A minibinder against a phasin domain-containing protein

The target was a phasin domain-containing protein from Amorphus, possibly a single domain of the full protein.

Target sequence: MTLGFDDIQKMNQQNLDHAMKSLGTASEGFQAIATELADYSKKSFEDGTAALDQVMNAPSAEKAFEAQATYMKSAYEGMVAEMTKLGELYAGMARDMQKTAQAAVKMPGA

Starting binder sequence: SEELRKFILKEFVLPMADAVVAVITLYGKKNGVDPEKVREAVDFTYDIANRIAEAIDDGDDEEVDRLFDELIDYGKR

Predicted structure:
């Protein structure tokens, strides 16, 4: 009948396990978003560097302007696509976190 | 949301126009392009960028695409 040392340790272990699962779910979602942002940043830098080189090496002012205008359109389209990808990743993370929370609430014998 | 999408796209277009103008100006200075021609290209770039921002506000994706094509076609002249 005594609340003993073993009972306290078991309660602490259960709290730690719950916290670790919540951190794992959030960490996976943030990792996916961070990976996408890193990939987009690298591609944007590479594309921007190539576009700058193309503009500065253009054989005429008309070709330089055309290259820059084409890049501006391509960069805009890339931003639209990136916002869509980030939106999908965020929605997926929110759904996965909701599933984890619902599983924790649904306990046998409740 | 639609308002957030419009805000982000508008905040992207205007700084991009400034960057384009800087590159056009640098190219013109380095290559001896007529300053009047550089000024015309800069003014046109800002005019199109402002019209693109307005089209984004209107949700008119077809007009955005047409305005970008108009900008590109200016360079082909």
């Amino acid at each position: 009948m005594t609340l003993g040392f073993d009972d306290i340790q078991k309660m602490n272990q259960q709290n730690l396990d719950h916290a670790m699962k919540s951190l794992g779910t959030a960490s996976e979602g943030f990792q996916a978003i961070a990976t996408e942002l890193a990939d987009y940043s690298k591609k944007s830098f590479e594309d921007g560097t190539a576009a700058l080189d193309q503009v500065m090496n253009a054989p005429s002012a008309e070709k330089a302007f055309e290259a820059q205008a084409t890049y501006m359109k391509s960069a805009y389209e890339g931003m639209v696509a990136e916002m869509t990808k980030l939106g999908e990743l965020y929605a997926g993370m929110a759904r996965d976190m909701q599933k984890t929370a619902q599983a924790a609430v649904k306990m046998p014998g409740a | 949301s639609e308002e957030l999408r419009k805000f982000i796209l508008k905040e992207f277009v205007l700084p991009m126009a400034d960057a384009v103008v800087a590159v056009i100006t640098l190219y013109g200075k380095k290559n001896g392009v007529d300053p009047e021609k550089v000024r015309e290209a800069v003014d046109f770039t800002y005019d199109i960028a402002n019209r693109i921002a307005e089209a984004i506000d209107d949700g008119d994706d077809e007009e955005v695409d047409r305005l970008f094509d108009e900008l590109i076609d200016y360079g082909k002249r």

All structures and binding outcomes described here came from computational prediction, and none was measured.

The first variant carried Y27->L in helix 1 of the binder. Y27 had rested against V55, M56, S60, A61 and A64 of the target and made hydrogen bonds to the backbone of A58 and S60. The substitution was predicted to diminish binding greatly and was dropped. The variant could not be placed reliably on the target. Leucine is shorter than tyrosine and has no hydroxyl, so it probably could neither fill the site nor bond to the target's loop.

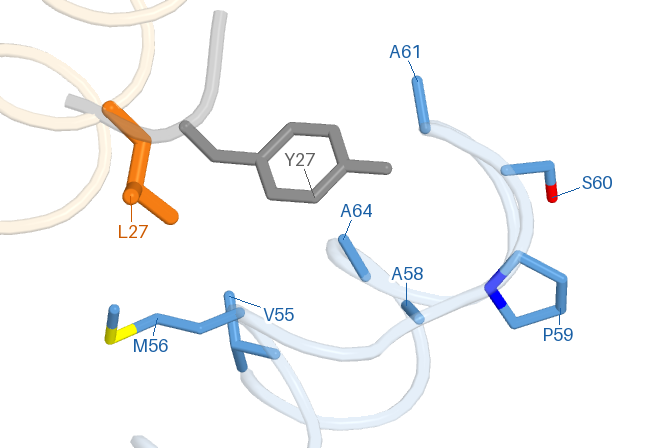
Y27->L near target residues V55, M56, A58, P59, S60, A61 and A64, with the old side chain in gray, the new one in orange and the target's residues in blue. The close-ups each come from a single predicted structure, whose polar contacts are dashed; the text counts only contacts that most of the models share.

M16->E, also in helix 1, replaced a methionine that lay against the target's Y71 and M72. A large loss of binding was predicted, and the starting design was retained. Again no dependable complex emerged. A carboxylate is costly to bury among nonpolar side chains, which may explain the result.

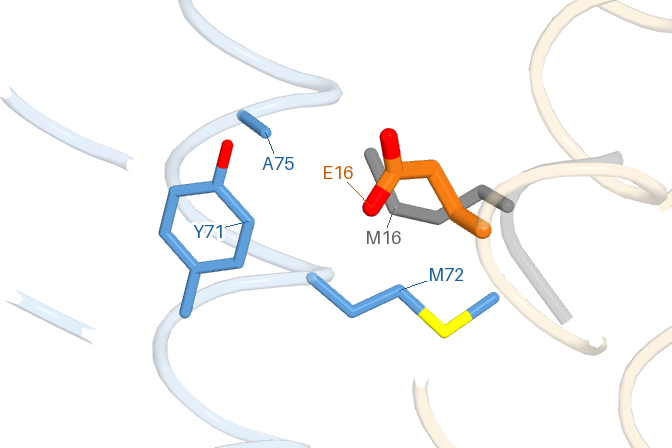
M16->E with target residues Y71, M72 and A75.

P15->G changed a helix 1 residue that had no lasting contact with the target. It was predicted to boost binding, and this variant became the best design so far. G15 made no lasting contact either, but the neighboring M16 now reached the target's A75. Proline distorts a helix, and removing it may have let this stretch settle differently against the target.

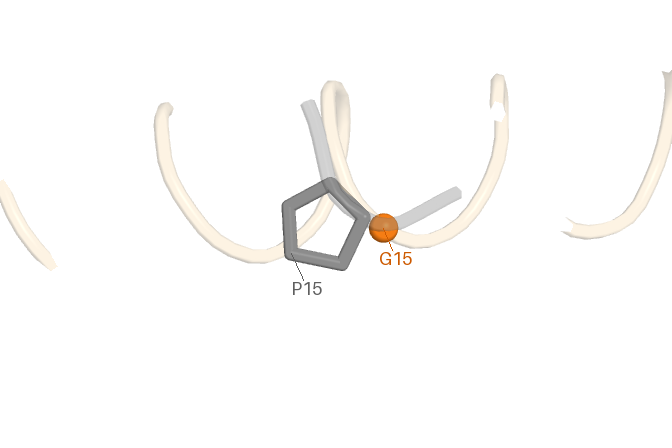
P15->G, with no target residue near enough to be drawn.

In helix 3, L71->G removed a side chain that touched the target's F65 and A69. The prediction was for diminished binding, so leucine stayed. G71 only grazed those residues. The binder's F44 now met F65 and its Y27 touched M56, while M16 lost A75. Glycine probably left a hollow in the nonpolar surface, and it may also have loosened the helix.

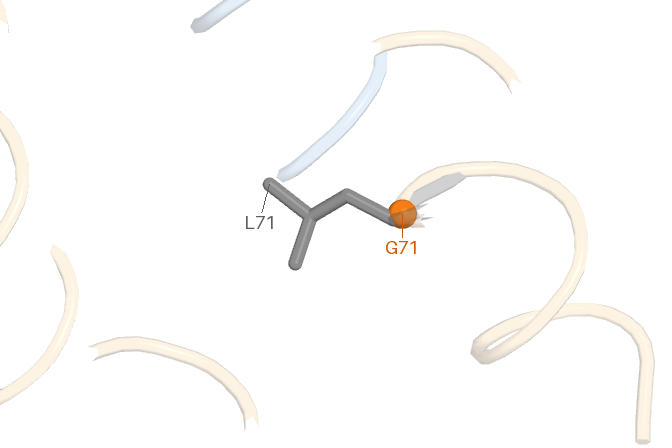
L71->G, with the old binder laid onto the new pose and no target residue near enough to be drawn.

The next variant combined E11->K in helix 1 with D47->L in helix 2. Neither original residue had a steady contact with the target. Together the substitutions were predicted to boost binding, and both joined G15 in the best design so far. The new residues also stayed clear of the target, so the contacts did not explain the gain. The binder's reduced negative charge or a change in its helix stability might have contributed.

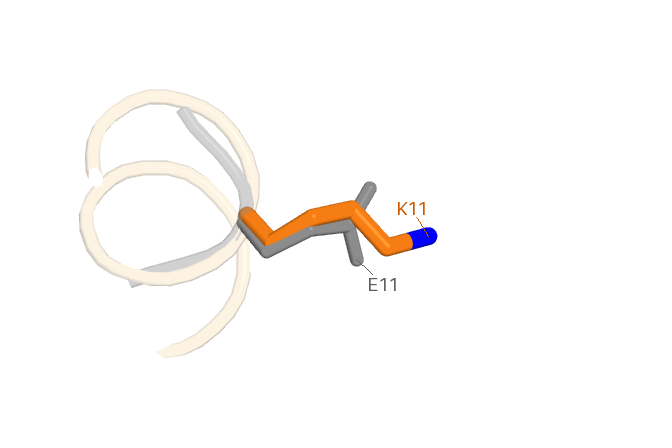
E11->K, with no target residue near enough to be drawn.

M16->Q altered a methionine that by then touched the target's Y71, M72 and A75. This was predicted to diminish binding and was not kept. Q16 held only M72, although the binder's Y27 gained contact with M56. Glutamine is about as long as methionine, so its polarity was the likely problem. The penalty was milder than with glutamate, as would be expected for a neutral side chain in a nonpolar site.

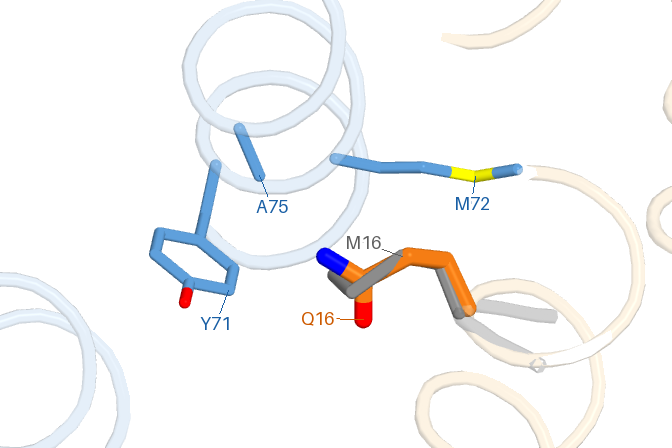
M16->Q with target residues Y71, M72 and A75.

F12->R was paired with D65->N. The binder's F12 had lain against the target's A75, Y76 and M79, while its D65 formed a salt bridge with the target's K73 and sat near the similarly charged E77. The pair was predicted to diminish binding sharply and was discarded. R12 kept only M79, N65 made a hydrogen bond to K73 in place of the salt bridge, and the binder's M16 shifted from the target's Y71 to Y76. Losing either the aromatic packing or the charge pair could have been responsible.

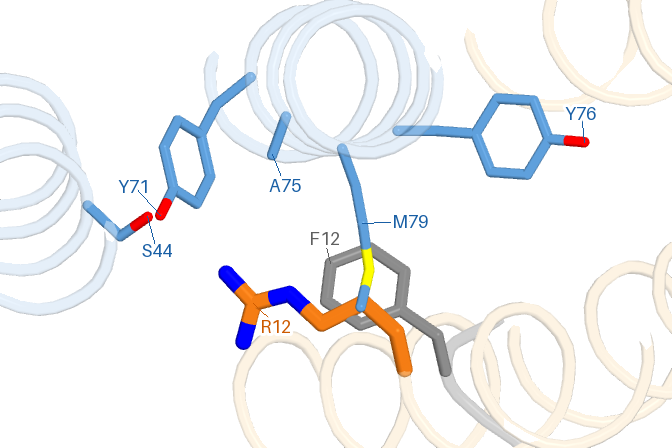
F12->R with target residues S44, Y71, A75, Y76 and M79.

Another variant contained I8->Y and Y27->F. I8 had touched the target's M83. Y27 had been in contact with the target's V55, S60, A61 and A64, with hydrogen bonds to the backbone of A58 and S60. Binding was predicted to be greatly diminished, and neither substitution was adopted. Y8 hardly reached M83. F27 stayed against S60, A61 and A64 but lost V55 and the hydrogen bonds, and a salt bridge from the binder's K37 to the target's E62 disappeared. Leucine and phenylalanine both lack a hydroxyl, which suggested that this group mattered at position 27, although Y8 may have shared the blame.

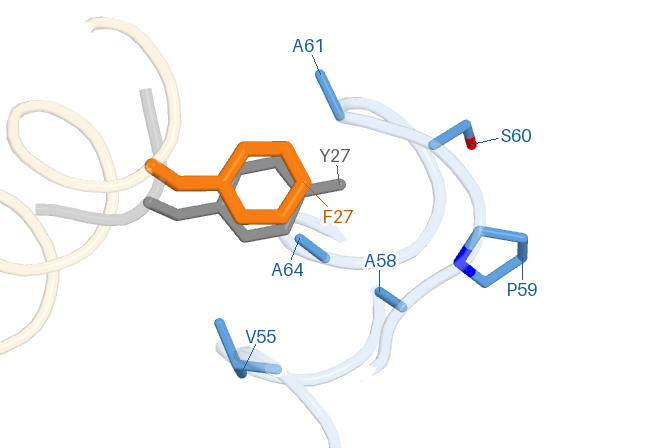
Y27->F with target residues V55, A58, P59, S60, A61 and A64.

F12->E came with I56->M in helix 2. F12 had covered the target's A75, Y76 and M79, and I56 had also touched Y76. The combination was predicted to diminish binding, leaving the best design so far unchanged. The new methionine preserved the contact with Y76, but E12 retained only M79. The binder's M16 lost the target's Y71, and its Y27 picked up the target's M56. The missing ring at position 12 was a plausible cause, though it was not isolated here.

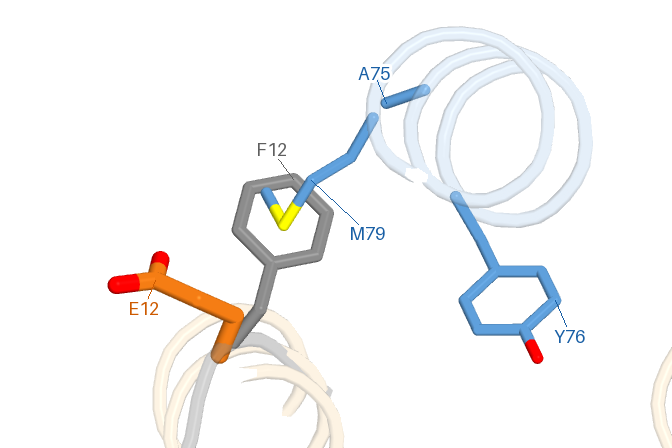
F12->E with target residues A75, Y76 and M79.

In helix 3, F68->I and K76->D were made together. The binder's F68 had sat against the target's M72, K73 and Y76, and its K76 against the target's E66. A steep fall in binding was predicted, and the variant was set aside. Its placement on the target was too uncertain for contacts to be assigned. Isoleucine may have been too small to replace the ring, and aspartate may have been repelled by E66.

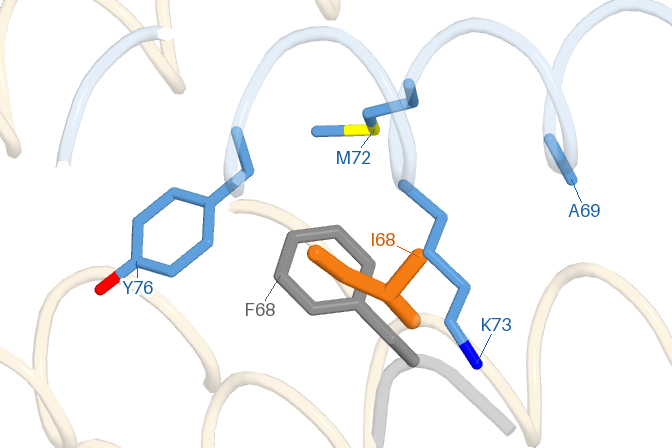
F68->I with target residues A69, M72, K73 and Y76.

I8->M and K30->M introduced methionines into helix 1, where I8 had touched the target's M83 and K30 had just brushed its M56. Predicted binding was essentially unchanged, and the substitutions were not carried forward. M8 maintained the contact with M83, and M30 settled against M56. These positions toward the ends of the helix appeared to tolerate a flexible nonpolar side chain, but the added contact brought no evident benefit.

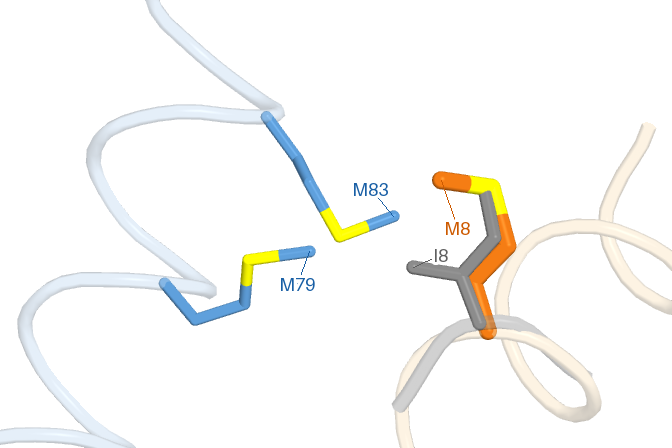
I8->M with target residues M79 and M83.

V23->A was combined with L47->D, which restored the original aspartate. V23 had contacted the target's L52, V55 and Q68, whereas L47 had no steady partner on the target. This variant was predicted to bind about as well as the best design so far, which was retained. A23 touched only Q68, D47 remained off the interface, and the binder's Y27 gained contact with the target's A58. Unless the substitutions offset each other, neither the valine's extra contacts nor the leucine at position 47 was essential.

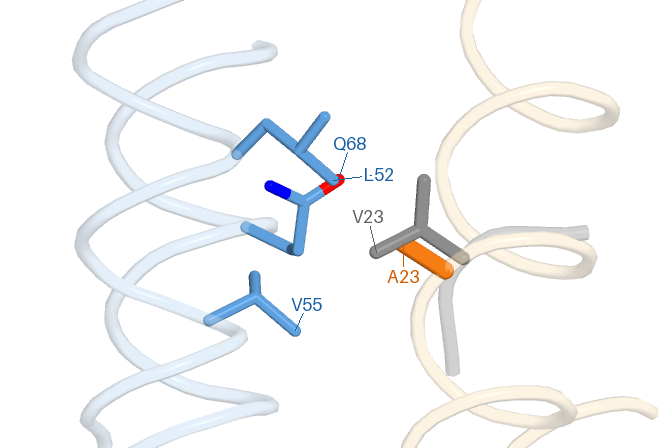
V23->A with target residues L52, V55 and Q68.

L71->F enlarged the binder residue that faced the target's F65 and A69. It was predicted to leave binding much the same, and leucine was kept. F71 retained both contacts and reached the target's M72, while the binder's M16 lost A75. Taken with the glycine variant, this suggested that the position needed nonpolar bulk but gained little from more than leucine supplied.

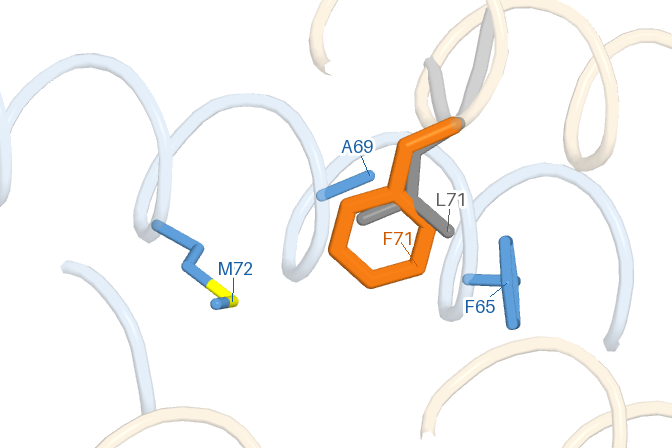
L71->F with target residues F65, A69 and M72.

F12->L was tried alone, at the binder position facing the target's A75, Y76 and M79. It was predicted to diminish binding severely and was rejected. Like arginine and glutamate, leucine kept only M79. Contacts also vanished between the binder's M16, Y27 and V33 and the target's Y71, V55 and A61, respectively. Nonpolar character was apparently not enough, and the broad, flat ring probably helped to seat all of helix 1.

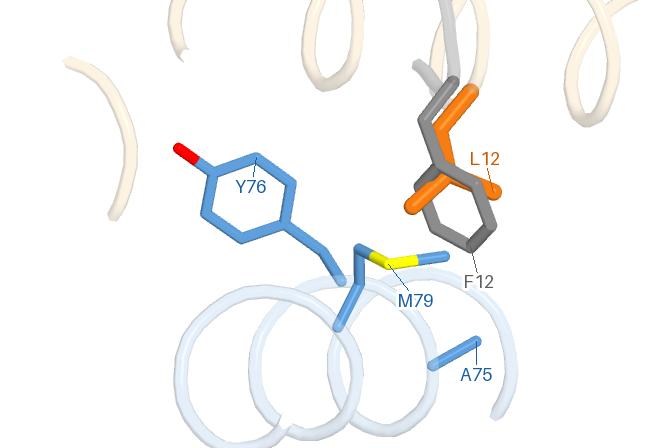
F12->L with target residues A75, Y76 and M79.

A17->L and I72->K followed. The binder's A17 had only skimmed the target's M72, while its I72 lay against the target's A69, T70 and K73. Diminished binding was predicted, so both original residues stayed. L17 found no steady contact, and K72 kept A69 and T70 but lost K73. The binder's Y27 and L71 gained the target's M56 and M72, while its M16, V23 and V33 lost Y71, Q68 and A61, respectively. Repulsion between the new lysine and K73 was one possible reason, and disturbance of helix 1 by the larger leucine was another.

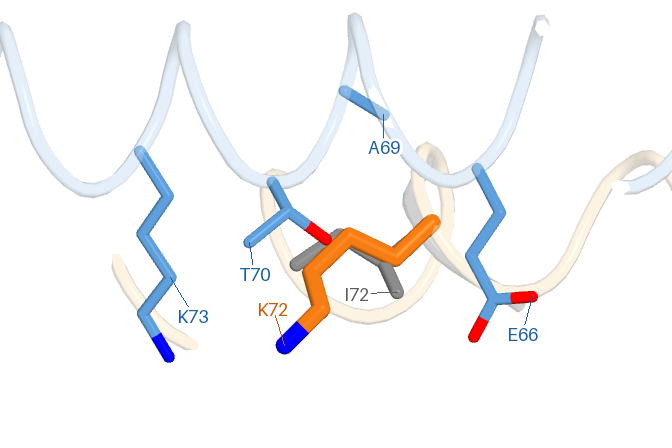
I72->K with target residues E66, A69, T70 and K73.

F68->L and D69->E changed adjacent residues in helix 3. F68 had touched the target's M72, K73 and Y76, and D69 had formed a salt bridge with K73. The variant was predicted to diminish binding and went no further. E69 preserved the salt bridge and also lay against K73, but L68 no longer reached M72. The binder's Y27 exchanged the target's V55 for M56. Since the charge pair survived, the smaller side chain at position 68 seemed the likelier cause, consistent with the isoleucine variant.

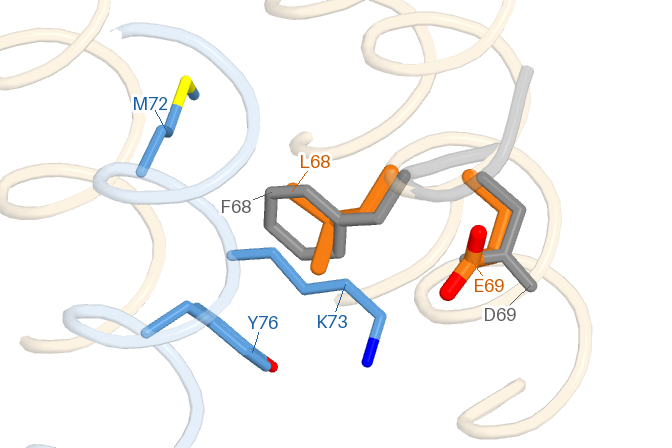
F68->L and D69->E with target residues M72, K73 and Y76.

V23->I and I24->V exchanged neighboring side chains in helix 1. V23 had touched the target's L52, V55 and Q68, and I24 its F65. The exchange was predicted to diminish binding and was not retained. I23 kept L52 and Q68 but lost V55, V24 still met F65, and the binder's V20 lost the target's M72. Because alanine had been tolerated at position 23, the lost V55 contact was an unlikely explanation by itself. Crowding at position 23 or a looser fit at position 24 may have shifted the helix.

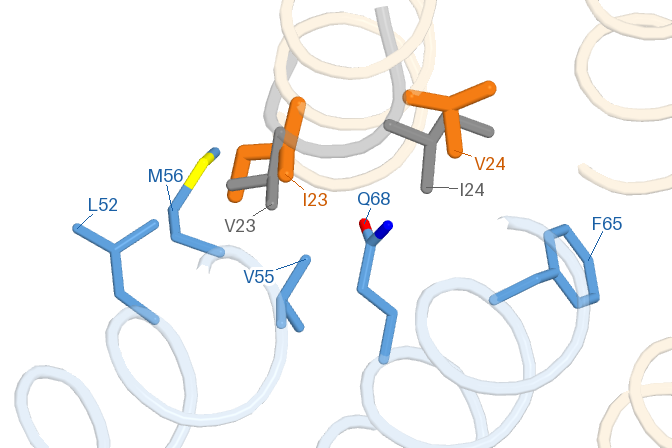
V23->I and I24->V with target residues L52, V55, M56, F65 and Q68.

V20->S in helix 1 was combined with T45->V in helix 2. V20 had rested on the target's Q68 and M72, and T45 had made only a glancing contact with its F65. The pair was predicted to boost binding, and both substitutions were kept. S20 retained the old contacts and added a hydrogen bond to Q68, while V45 fitted against F65. The binder's Y27 gained the target's M56 and A58 and its L71 gained M72, although M16 lost A75. Each substitution plausibly improved the chemical match, with a hydroxyl facing an amide and a methyl facing a ring, but their contributions could not be separated.

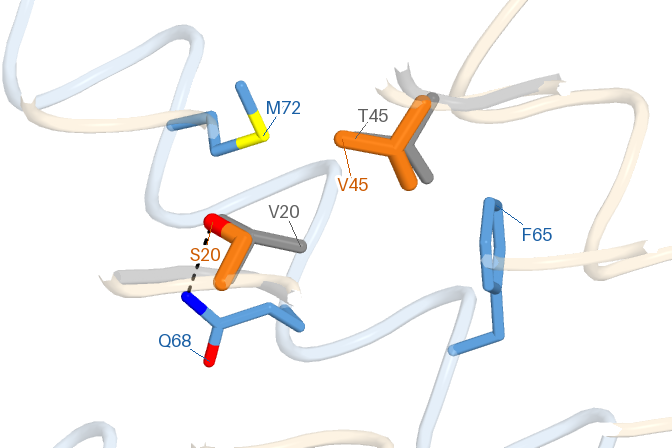
V20->S and T45->V with target residues F65, Q68 and M72.

That variant was the best design overall. It carried E11->K, P15->G, V20->S, T45->V and D47->L, and it was predicted to bind far better than the starting design, with a confidently modelled interface.

Final binder sequence: SEELRKFILKKFVLGMADASVAVITLYGKKNGVDPEKVREAVDFVYLIANRIAEAIDDGDDEEVDRLFDELIDYGKR

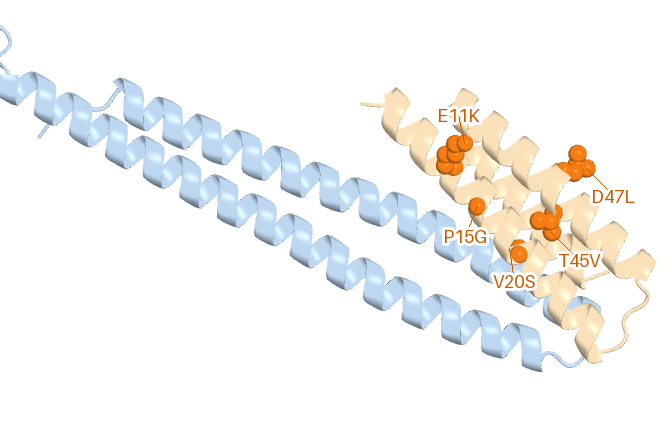
The whole final complex, with the target in pale blue, the binder in pale orange and the side chains that differ from the start as orange spheres.

For this target, the predictions favored a largely nonpolar interface carried by binder helices 1 and 3. The clearest preferences were for phenylalanine at binder position 12, against the target's A75, Y76 and M79, methionine at 16, against Y71 and M72, and tyrosine at 27, where it could bond to the backbone of A58 and S60. Leucine or phenylalanine at binder position 71 suited the target's F65 and A69. Paired substitutions gave less direct support to phenylalanine at 68, isoleucine at 72, and serine at 20 together with valine at 45. Acidic residues at binder positions 65 and 69 complemented the target's K73, although their value was never tested alone. Away from the interface, glycine was favored over proline at 15.

The predictions argued against polar or charged residues at binder position 16, the removal of the rings at 12, 27 or 68, and glycine at 71. Placing a like charge beside the target's E66 or K73 also accompanied predicted losses, though only alongside other substitutions. Extra nonpolar contact at positions 30 and 71 brought no predicted gain, which suggested that the fit of a few side chains mattered more than simply enlarging the interface.